# Fitting a nanobody to an Enterobacter hormaechei DUF1835 protein

How do you cover a surface where acidic side chains sit among methionines, alanines and aromatic rings? Burying nonpolar groups is generally favorable, but a carboxylate that loses its water needs a polar partner in return. That is the problem a nanobody faces at this site on the DUF1835 domain-containing protein from Enterobacter hormaechei.

Target sequence: MKKIRHVCQAGTAAERVHALTGGDVLAIADDASVGPLHDIDLPVPRLRAAFWEAVFNGDPDMAGMDWHRELGQIRYQLSILLREGDEIVIWAGHHPTEQLLRRRIHGWLQDISTPVYEVQCSTG

Starting nanobody: EVQLQASGGGLVQAGGSLRLSCAASRSSFFPYYMGWYRQAPGKQRELVASIYQFGSTKYPDSVKGRFAISRDNAENTVYLQMNSLKPEDTAVYYCNTVDSPYDKFWGQGTQVTVSS

Folding the sequences together gives this model.
């Protein structure tokens, strides 16, 4: 039985994909349209983590968040999807955040034999 | 915007257990943070459990080992399992979320009363 795994940008995009597929979606929250991108795909994204630490400086809810670990977990979560699924579907609409995520995922998967497909979405 | 509804409170004897639920209405995903806070009359609101996007959790010492936070993405729900309850755990319990860098949401509270 073929297992299909879904990945998209977090937020309303993820709600839409969940409604259409009826299943879990890996929703990635790191909004690549803001802040430094130099190290966004590294296992230890120091510049990216420092950016988000500054954004949430003094925030009582987010003060305990380990940005290095949480950002580094994105690639790990994708690797779990690859082990669990026979195919990966990337859902992306026209917004820059979604298109940047799409390109990040293709870069991470360029050496993997698992079939990868795209669904291009309207934003409405 | 996300609407949060906390439920599962009630009256319980010391040593007992309760399981609180917090259901999200519009977002099925909690990309950064989900947390439980409590506030007793005349006291400041305090954190009792947090869970981050990829499952790491944190607890203050006052509840560590007794309370456990978990999430069910399919049901858009986060839970707080409270065991070995004490009278000092009596409070209104609230859930909150951070689902983007700039968006925070709070739910209505649920009363937990622990009798001695």
């Amino acid at each position: 039985m073929k297992k299909i795994r879904h990945v998209c940008q977090a937020g309303t995009a993820a709600e839409r994909v969940h409604a259409l597929t009826g299943g879990d979606v890996l929703a990635i929250a790191d909004d690549a349209s803001v802040g430094p991108l130099h190290d966004i795909d590294l296992p230890v994204p120091r510049l990216r983590a420092a950016f988000w630490e500054a954004v949430f400086n003094g925030d009582p809810d987010m003060a305990g968040m380990d940005w290095h670990r949480e950002l580094g977990q994105i690639r790990y979560q994708l690797s779990i999807l690859l082990r669990e699924g026979d195919e990966i579907v990337i859902w992306a609409g026209h917004h820059p955040t979604e298109q940047l995520l799409r390109r990040r995922i293709h870069g991470w998967l360029q050496d993997i034999s698992t079939p990868v497909y795209e669904v291009q979405c309207s934003t409405g | 915007e996300v609407q949060l509804q906390a439920s599962g409170g009630g009256l319980v004897q010391a040593g007992g257990s309760l399981r609180l639920s917090c259901a999200a209405s519009r977002s099925s995903f909690f990309p950064y943070y989900m947390g439980w806070y409590r506030q007793a009359p005349g006291k400041q609101r305090e954190l009792v459990a947090s869970i981050y996007q990829f499952g790491s959790t944190k607890y203050p010492d006052s509840v560590k080992g007794r309370f456990a936070i978990s999430r069910d993405n399919a049901e858009n729900t986060v839970y707080l399992q409270m065991n070995s309850l004490k009278p000092e755990d009596t409070a209104v319990y609230y859930c909150n979320t951070v689902d983007s860098p700039y968006d925070k949401f709070w739910g209505q509270g649920t009363q937990v009363t622990v009798s001695s």

All structures and binding outcomes here are computed predictions, and none comes from an assay. Each trial is compared with the parent sequence, meaning the best design up to that point. Numbering runs sequentially along each chain, without an antibody numbering scheme, and residues belong to the nanobody unless marked as the target's.

## The aromatic residues of CDR1 and CDR2

Trial 1 makes the CDR2 replacement p.Phe54Gly, and predicted affinity decreases. Phe54 lies against a helical patch of target Glu70, Gln73, Ile74 and Gln77, while its backbone hydrogen-bonds to that glutamate. The variant cannot be placed reliably, but glycine presumably leaves the patch uncovered and loosens the loop.

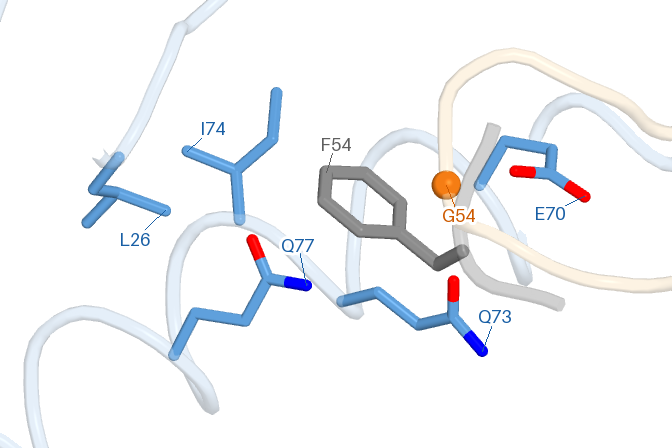
The site of p.Phe54Gly, with the old side chain in gray, the new residue in orange and target Glu70, Gln73, Ile74 and Gln77 in blue. Each close-up shows one of several predicted models, with close polar atoms joined by dashes; some don't hold up in repeat predictions, and the text doesn't count them.

Trial 2 combines p.Tyr33Trp in CDR1 with p.Phe54Arg, and the pair ranks worse. In the parent sequence, Tyr33 rests on target Asp61 and Met62. Tryptophan needs more room there, and arginine exchanges the ring at 54 for a flexible, charged chain. Without a dependable model of the complex, either could be responsible.

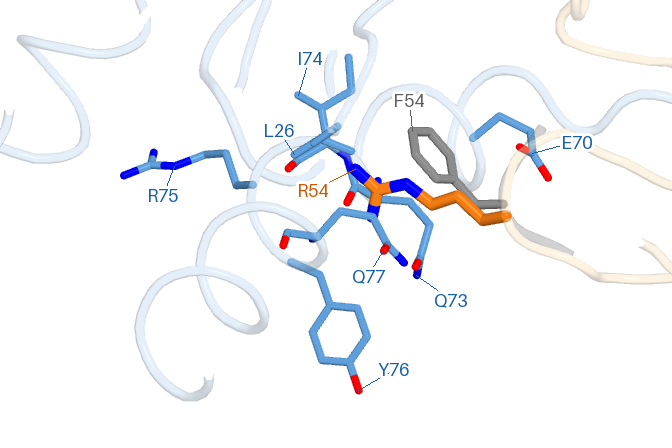
The p.Phe54Arg replacement, laid onto the parent's pose near target Glu70, Gln73, Ile74 and Gln77.

In trial 3, p.Tyr33Gly comes with p.Phe54Tyr, and computed binding goes down. One replacement removes the ring beside target Asp61 and Met62, and the other adds a hydroxyl at the helical patch. The binding geometry is uncertain, and this trial cannot separate their effects.

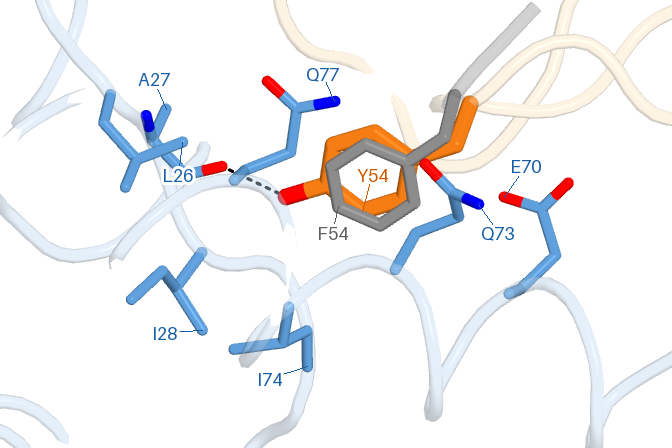
A view of p.Phe54Tyr with target Leu26, Glu70, Ile74 and Gln77.

## Around target Met62 and Ala29

Trial 4 puts p.Val98Lys into CDR3, and the design ranks about the same, so valine stays. Val98 touches target Met62. Lysine keeps that contact and forms salt bridges to target Asp59 and Asp61, while Gln53 and Lys58 gain hydrogen bonds to the target backbone. However, Asn96 loses its hydrogen bond to target Asp61. That loss and the cost of desolvating charges may cancel the gains.

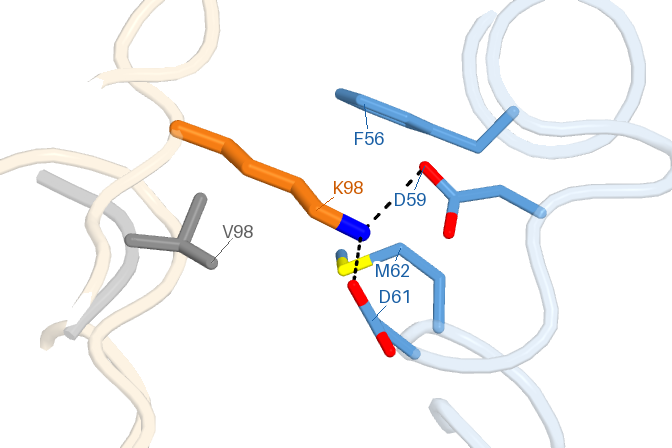
The p.Val98Lys replacement beside target Phe56, Asp59, Asp61 and Met62.

With p.Pro31Gly in CDR1, trial 5 is predicted to bind more tightly. Proline has no consistent target contact, and glycine only grazes target Ala10 and Ala29, so the benefit is probably indirect. A more flexible backbone may let other residues settle: Gln53 now meets target Ala29 and hydrogen-bonds to its backbone, and Val98 reaches target Asp61, although Phe29 leaves target His18. Gly31 joins the parent sequence.

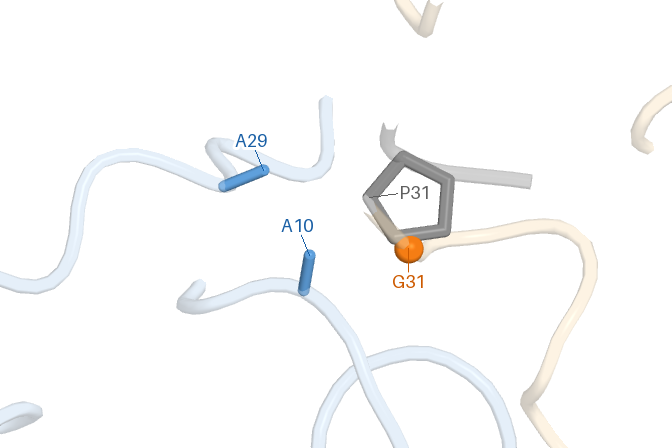
The site of p.Pro31Gly with target Ala10 and Ala29.

Trial 6 tests p.Val98Gly, and predicted affinity is lower. Valine sits against target Phe56, Asp61 and Met62, whereas glycine holds no lasting contact. The nanobody shifts, gaining some CDR2 contacts but losing the hydrogen bonds from Tyr32 to target Ala29 and from Asn96 to target Asp61. Since lysine is tolerated, position 98 seems to need a side chain that fills the space, though not necessarily a wholly nonpolar one.

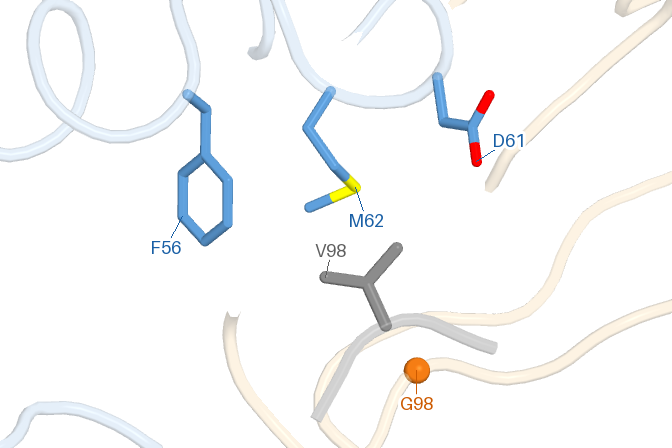
The site of p.Val98Gly with target Phe56, Asp61 and Met62.

## The target's acidic helices and nearby loops

Trial 7 makes p.Phe54Tyr on its own, and it ranks worse. Tyrosine keeps the backbone hydrogen bond and the helical contacts of phenylalanine, and Ser56 gains a hydrogen bond to target Arg69, but the ring no longer touches target Leu26. These small differences explain little. Possibly the hydroxyl is poorly accommodated near target Leu26 and Ile74.

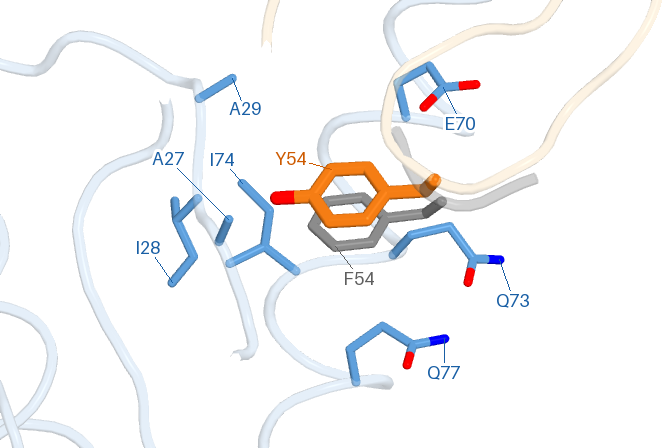
The p.Phe54Tyr replacement among target Glu70, Gln73, Ile74 and Gln77.

In trial 8, the CDR3 replacement is p.Lys104Gly, and predicted affinity decreases sharply. Lys104 forms salt bridges with target Asp59 and Asp61, which glycine cannot do. No trustworthy pose emerges, but the size of the drop suggests that a positive partner for these neighboring carboxylates matters a great deal. Added loop flexibility could contribute too.

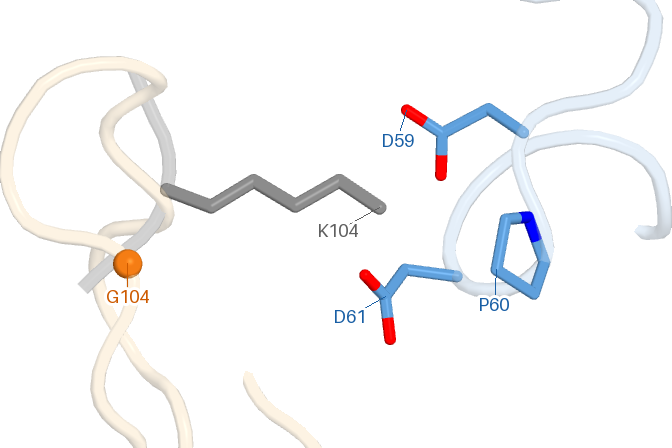
The p.Lys104Gly replacement, laid onto the parent's pose beside target Asp59, Pro60 and Asp61.

Trial 9 introduces p.Tyr52Lys in CDR2 and is predicted to bind far more weakly. Tyr52 lies against target Met65 and Glu70. Lysine could in principle pair with the glutamate, yet the variant finds no convincing placement. A broad ring probably covers the methionine in a way that a narrow, charged chain cannot.

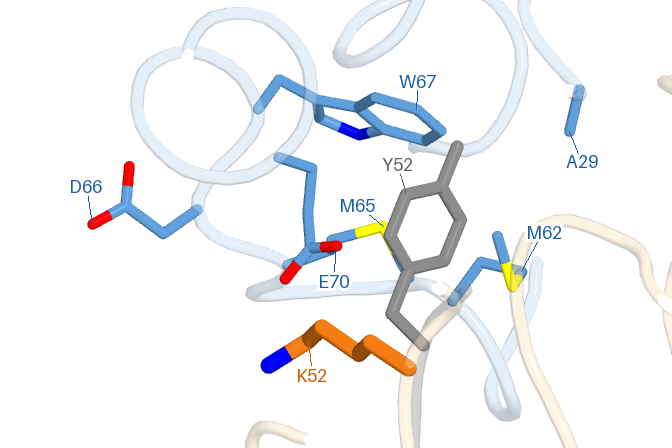
A view of p.Tyr52Lys with target Met62, Met65, Trp67 and Glu70.

For trial 10, p.Gly55Met in the same loop, computed binding goes down. Gly55 only brushes target Glu70, and the variant's pose is unresolved, so contacts do not explain the result. The turn may need backbone angles that glycine adopts more easily.

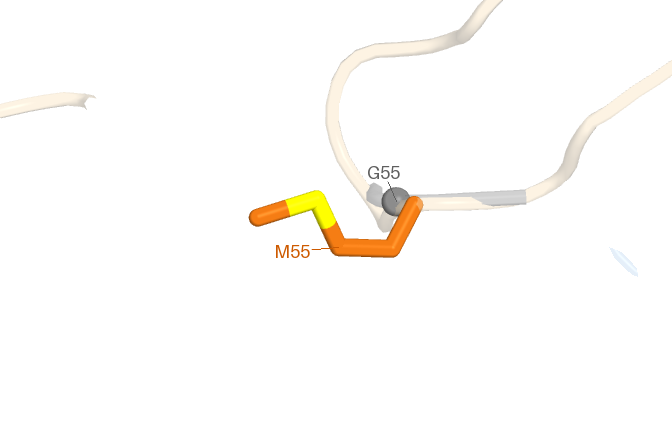
The site of p.Gly55Met, with no target residue near enough to be drawn.

Trial 11 makes p.Tyr33Asn, and predicted affinity is lower. Tyrosine spans target Asp61 and Met62, while the shorter asparagine reaches only the methionine. Gln53 also stops resting on target Ala29, and Pro101 parts from target Val55. The ring may both cover the surface and help position nearby loops.

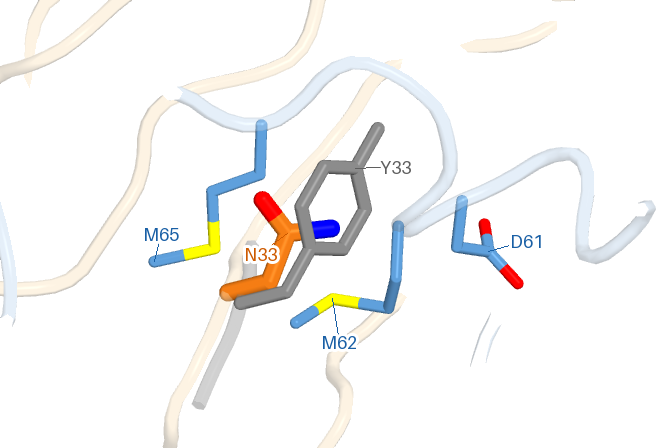
The p.Tyr33Asn replacement next to target Asp61, Met62 and Met65.

Trial 12, p.Tyr33Pro, ranks worse. Proline gives up the aromatic surface facing target Asp61 and Met62, restricts the backbone and removes an amide hydrogen. With no reliable structure for the variant, lost contact and local distortion are both plausible.

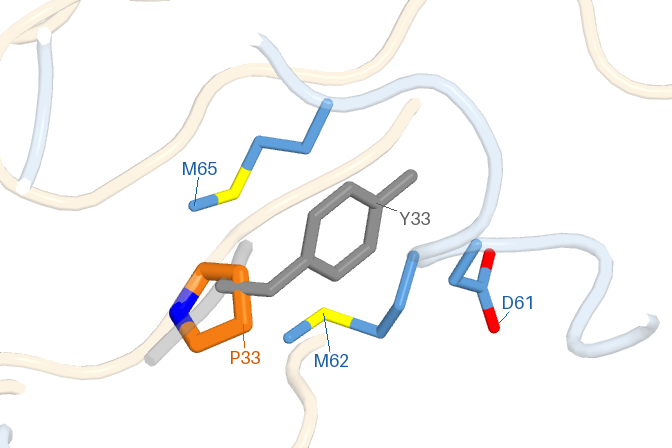
The p.Tyr33Pro replacement next to target Asp61, Met62 and Met65.

## The surface around target Gln9, Ala27 and Ala29

Trial 13 pairs p.Phe29Ser in CDR1 with p.Gln53Ser in CDR2, and computed binding goes down steeply. Phe29 has no persistent target contact in the parent sequence, while Gln53 hydrogen-bonds to the backbone of target Ala27 and Ala29. Serine may be too short for those bonds, or Phe29 may support its own loop. The variant cannot be positioned with confidence, and neither replacement is tested alone.

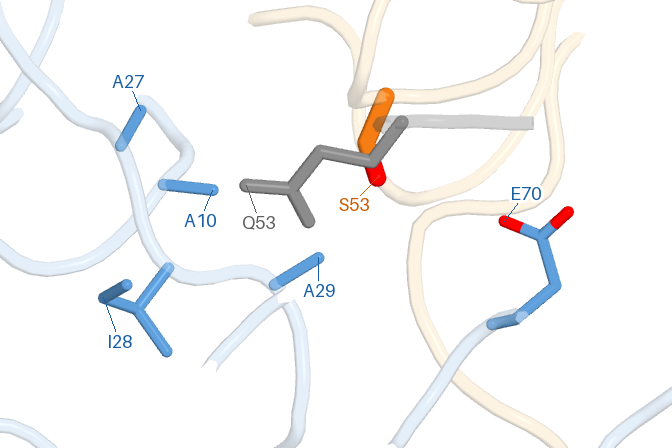
A view of p.Gln53Ser with target Ala27, Ile28, Ala29 and Glu70.

Trial 14 pairs p.Phe30Tyr in CDR1 with p.Ser100Tyr in CDR3, and predicted affinity increases greatly. Phe30 touches target Ala14, Val25 and Ala27. Tyr30 keeps these, extends to target Glu15 and His18, hydrogen-bonds to that histidine and makes a main-chain hydrogen bond with target Gly11. Where Ser100 merely skims target Phe56, Tyr100 lies across target Gln9, Ala10, Gly11 and Ala29 and hydrogen-bonds to the glutamine.

Small target residues probably let a flat ring come close, with polar partners nearby for its hydroxyl. Tyr102 also gains contacts with target Phe56 and Asp59, though Tyr32 and Gln53 lose their hydrogen bonds to target Ala29 and Tyr33 leaves target Met62. Both replacements are carried forward, and the credit belongs to the pair.

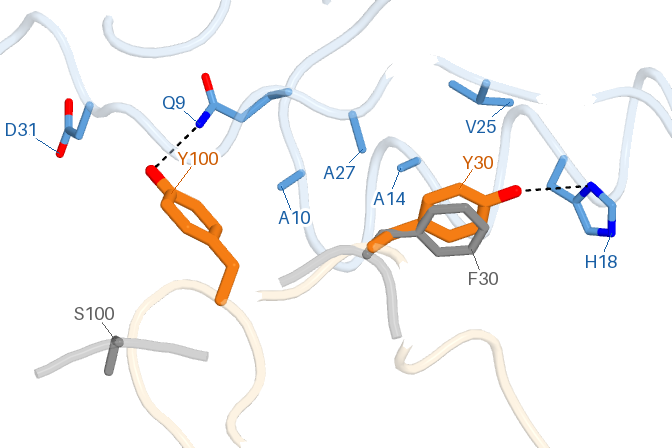
The p.Phe30Tyr and p.Ser100Tyr replacements with target Gln9, Ala10, Ala14, His18, Val25 and Ala27.

In trial 15, p.Tyr32Phe in CDR1 leaves predicted affinity essentially unchanged. Tyr32 nestles among target Ala29, Met62, Met65 and Trp67, and phenylalanine retains all but target Met65. The hydroxyl appears dispensable in this largely nonpolar setting. The parent sequence keeps tyrosine.

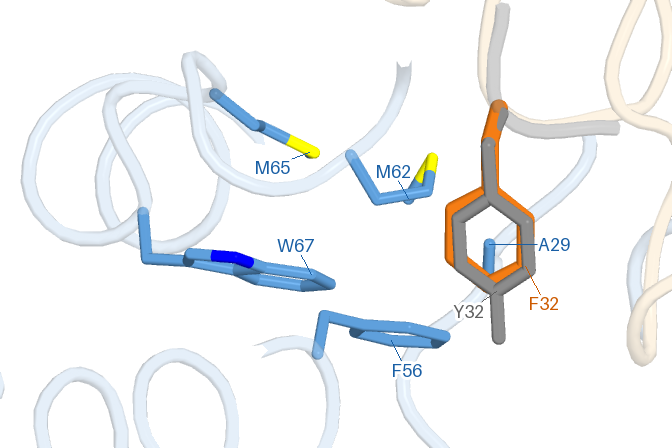
The p.Tyr32Phe replacement among target Ala29, Met62, Met65 and Trp67.

Trial 16 combines p.Tyr33Gln and p.Tyr100Leu, and it ranks far worse. Tyr33 now hydrogen-bonds to target Asp61, which glutamine hardly reaches. Leu100 holds on to target Ala10 alone, losing the hydrogen bond to target Gln9, and Tyr30 slips off target Glu15. Both positions lose a ring and a polar link, so both may contribute.

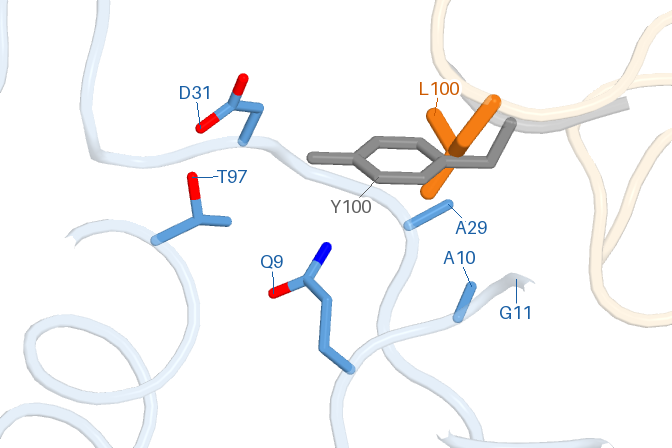
A view of p.Tyr100Leu with target Gln9, Ala10, Gly11 and Ala29.

With p.Tyr32Arg, trial 17 is predicted to bind much more weakly. Arginine maintains none of the tyrosine's contacts with target Ala29, Met62, Met65 and Trp67, and Tyr30, Tyr100 and Tyr102 lose interactions as well. Given that phenylalanine is tolerated, this patch seems to favor a nonpolar ring over a charge, despite the acidic residues nearby.

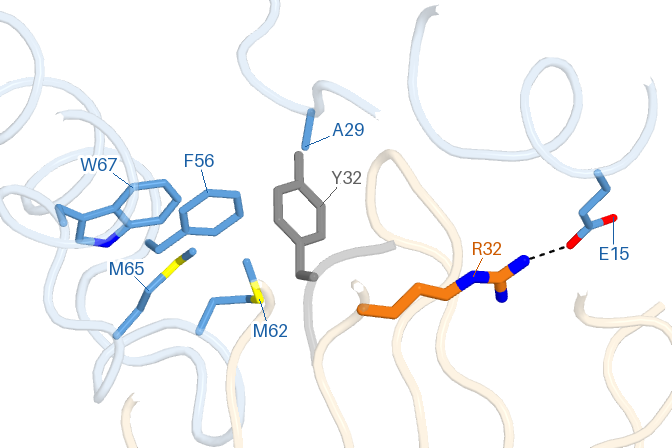
The p.Tyr32Arg replacement with target Ala29, Phe56, Met62, Met65 and Trp67.

Trial 18 makes p.Gln53Arg in CDR2, and predicted affinity is higher. The glutamine's hydrogen bond to the backbone of target Ala27 disappears, and arginine makes only marginal contact with target Glu70. CDR1 rearranges: Ser28 takes over target Ala14 and Glu15 from Tyr30, which gains target Ala29 and loses its bond to target Gly11. Longer-range attraction to the acidic surface may help, but the contacts offer no clear explanation. Arg53 enters the parent sequence.

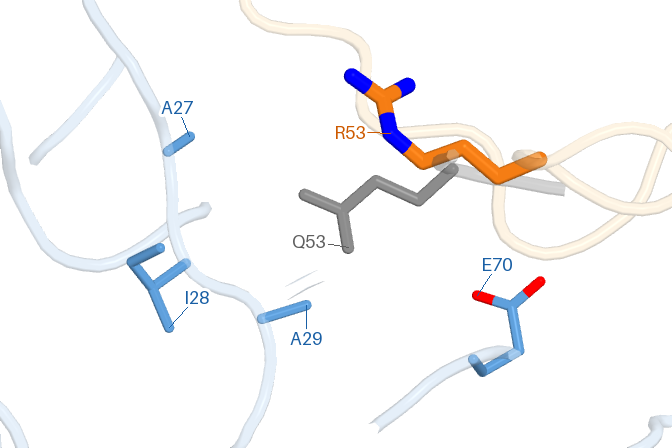
The p.Gln53Arg replacement with target Ala27, Ile28, Ala29 and Glu70.

Trial 19 brings together p.Tyr52Glu and p.Tyr100Arg, and predicted affinity is far lower. Tyr52 covers target Gly64 and Met65 and hydrogen-bonds to the backbone of target Asp61, while Tyr100 still bonds to target Gln9 and covers the small residues beside it. Glutamate could be repelled by nearby acids, and arginine may fit poorly where the ring lies. No dependable pose is available to distinguish these possibilities.

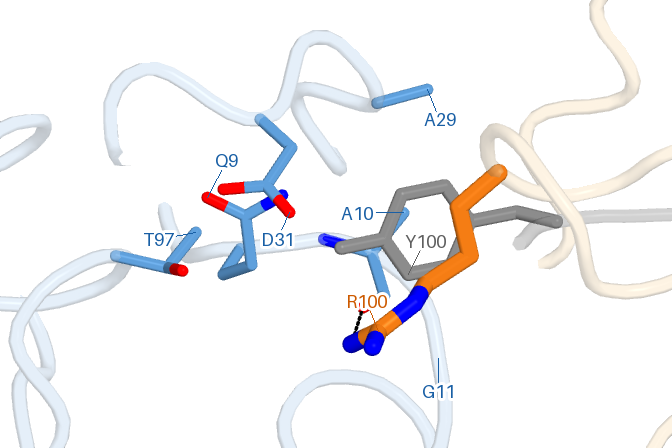
A view of p.Tyr100Arg with target Gln9, Ala10, Gly11, Ala29 and Asp31.

## The interface as a whole

The best design overall comes from trial 18 and carries p.Phe30Tyr, p.Pro31Gly, p.Gln53Arg and p.Ser100Tyr. It ranks far better than the starting nanobody, and its interface is predicted with moderate confidence.

Final nanobody: EVQLQASGGGLVQAGGSLRLSCAASRSSFYGYYMGWYRQAPGKQRELVASIYRFGSTKYPDSVKGRFAISRDNAENTVYLQMNSLKPEDTAVYYCNTVDYPYDKFWGQGTQVTVSS

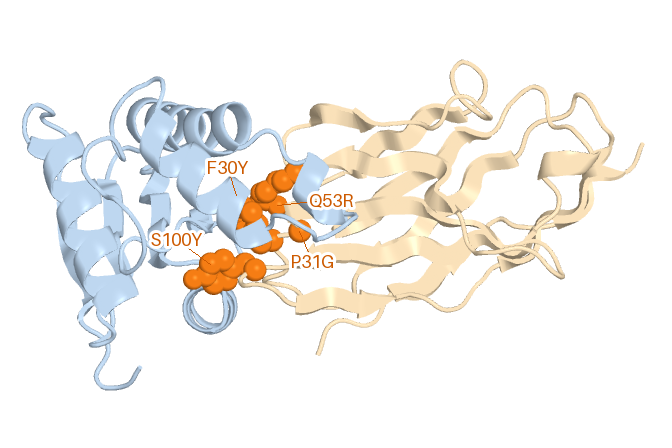
The whole final complex, with the target in pale blue, the nanobody in pale orange and the side chains that differ from the start as orange spheres.

The predictions favor a binder that covers this site with aromatic rings and supplies polar partners for its aspartates. Position 32 accepts tyrosine or phenylalanine against the target's methionines and Trp67. Tyrosine is preferred at 33 and 52 over the alternatives tried, and phenylalanine at 54, where even an added hydroxyl lowers predicted affinity. Tyrosines at 30 and 100, introduced together, give the largest computed gain and cover the small residues around target Ala10 and Ala29.

On the polar side, the final model pairs Lys104 with target Asp59, while Tyr33, Asn96 and the framework residue Tyr37 hydrogen-bond to target Asp61. Position 98 needs some bulk against target Met62, which either valine or lysine provides. Glycine at 31 and arginine at 53 are also favored, although neither makes much direct contact.

The predictions argue against cutting positions 54, 98 or 104 back to glycine, shrinking Tyr33 or putting methionine at 55. They also warn against trading the rings at 32 and 52 for charges: acidic as this site is, added positive charge appears acceptable only where the aromatic contacts stay in place.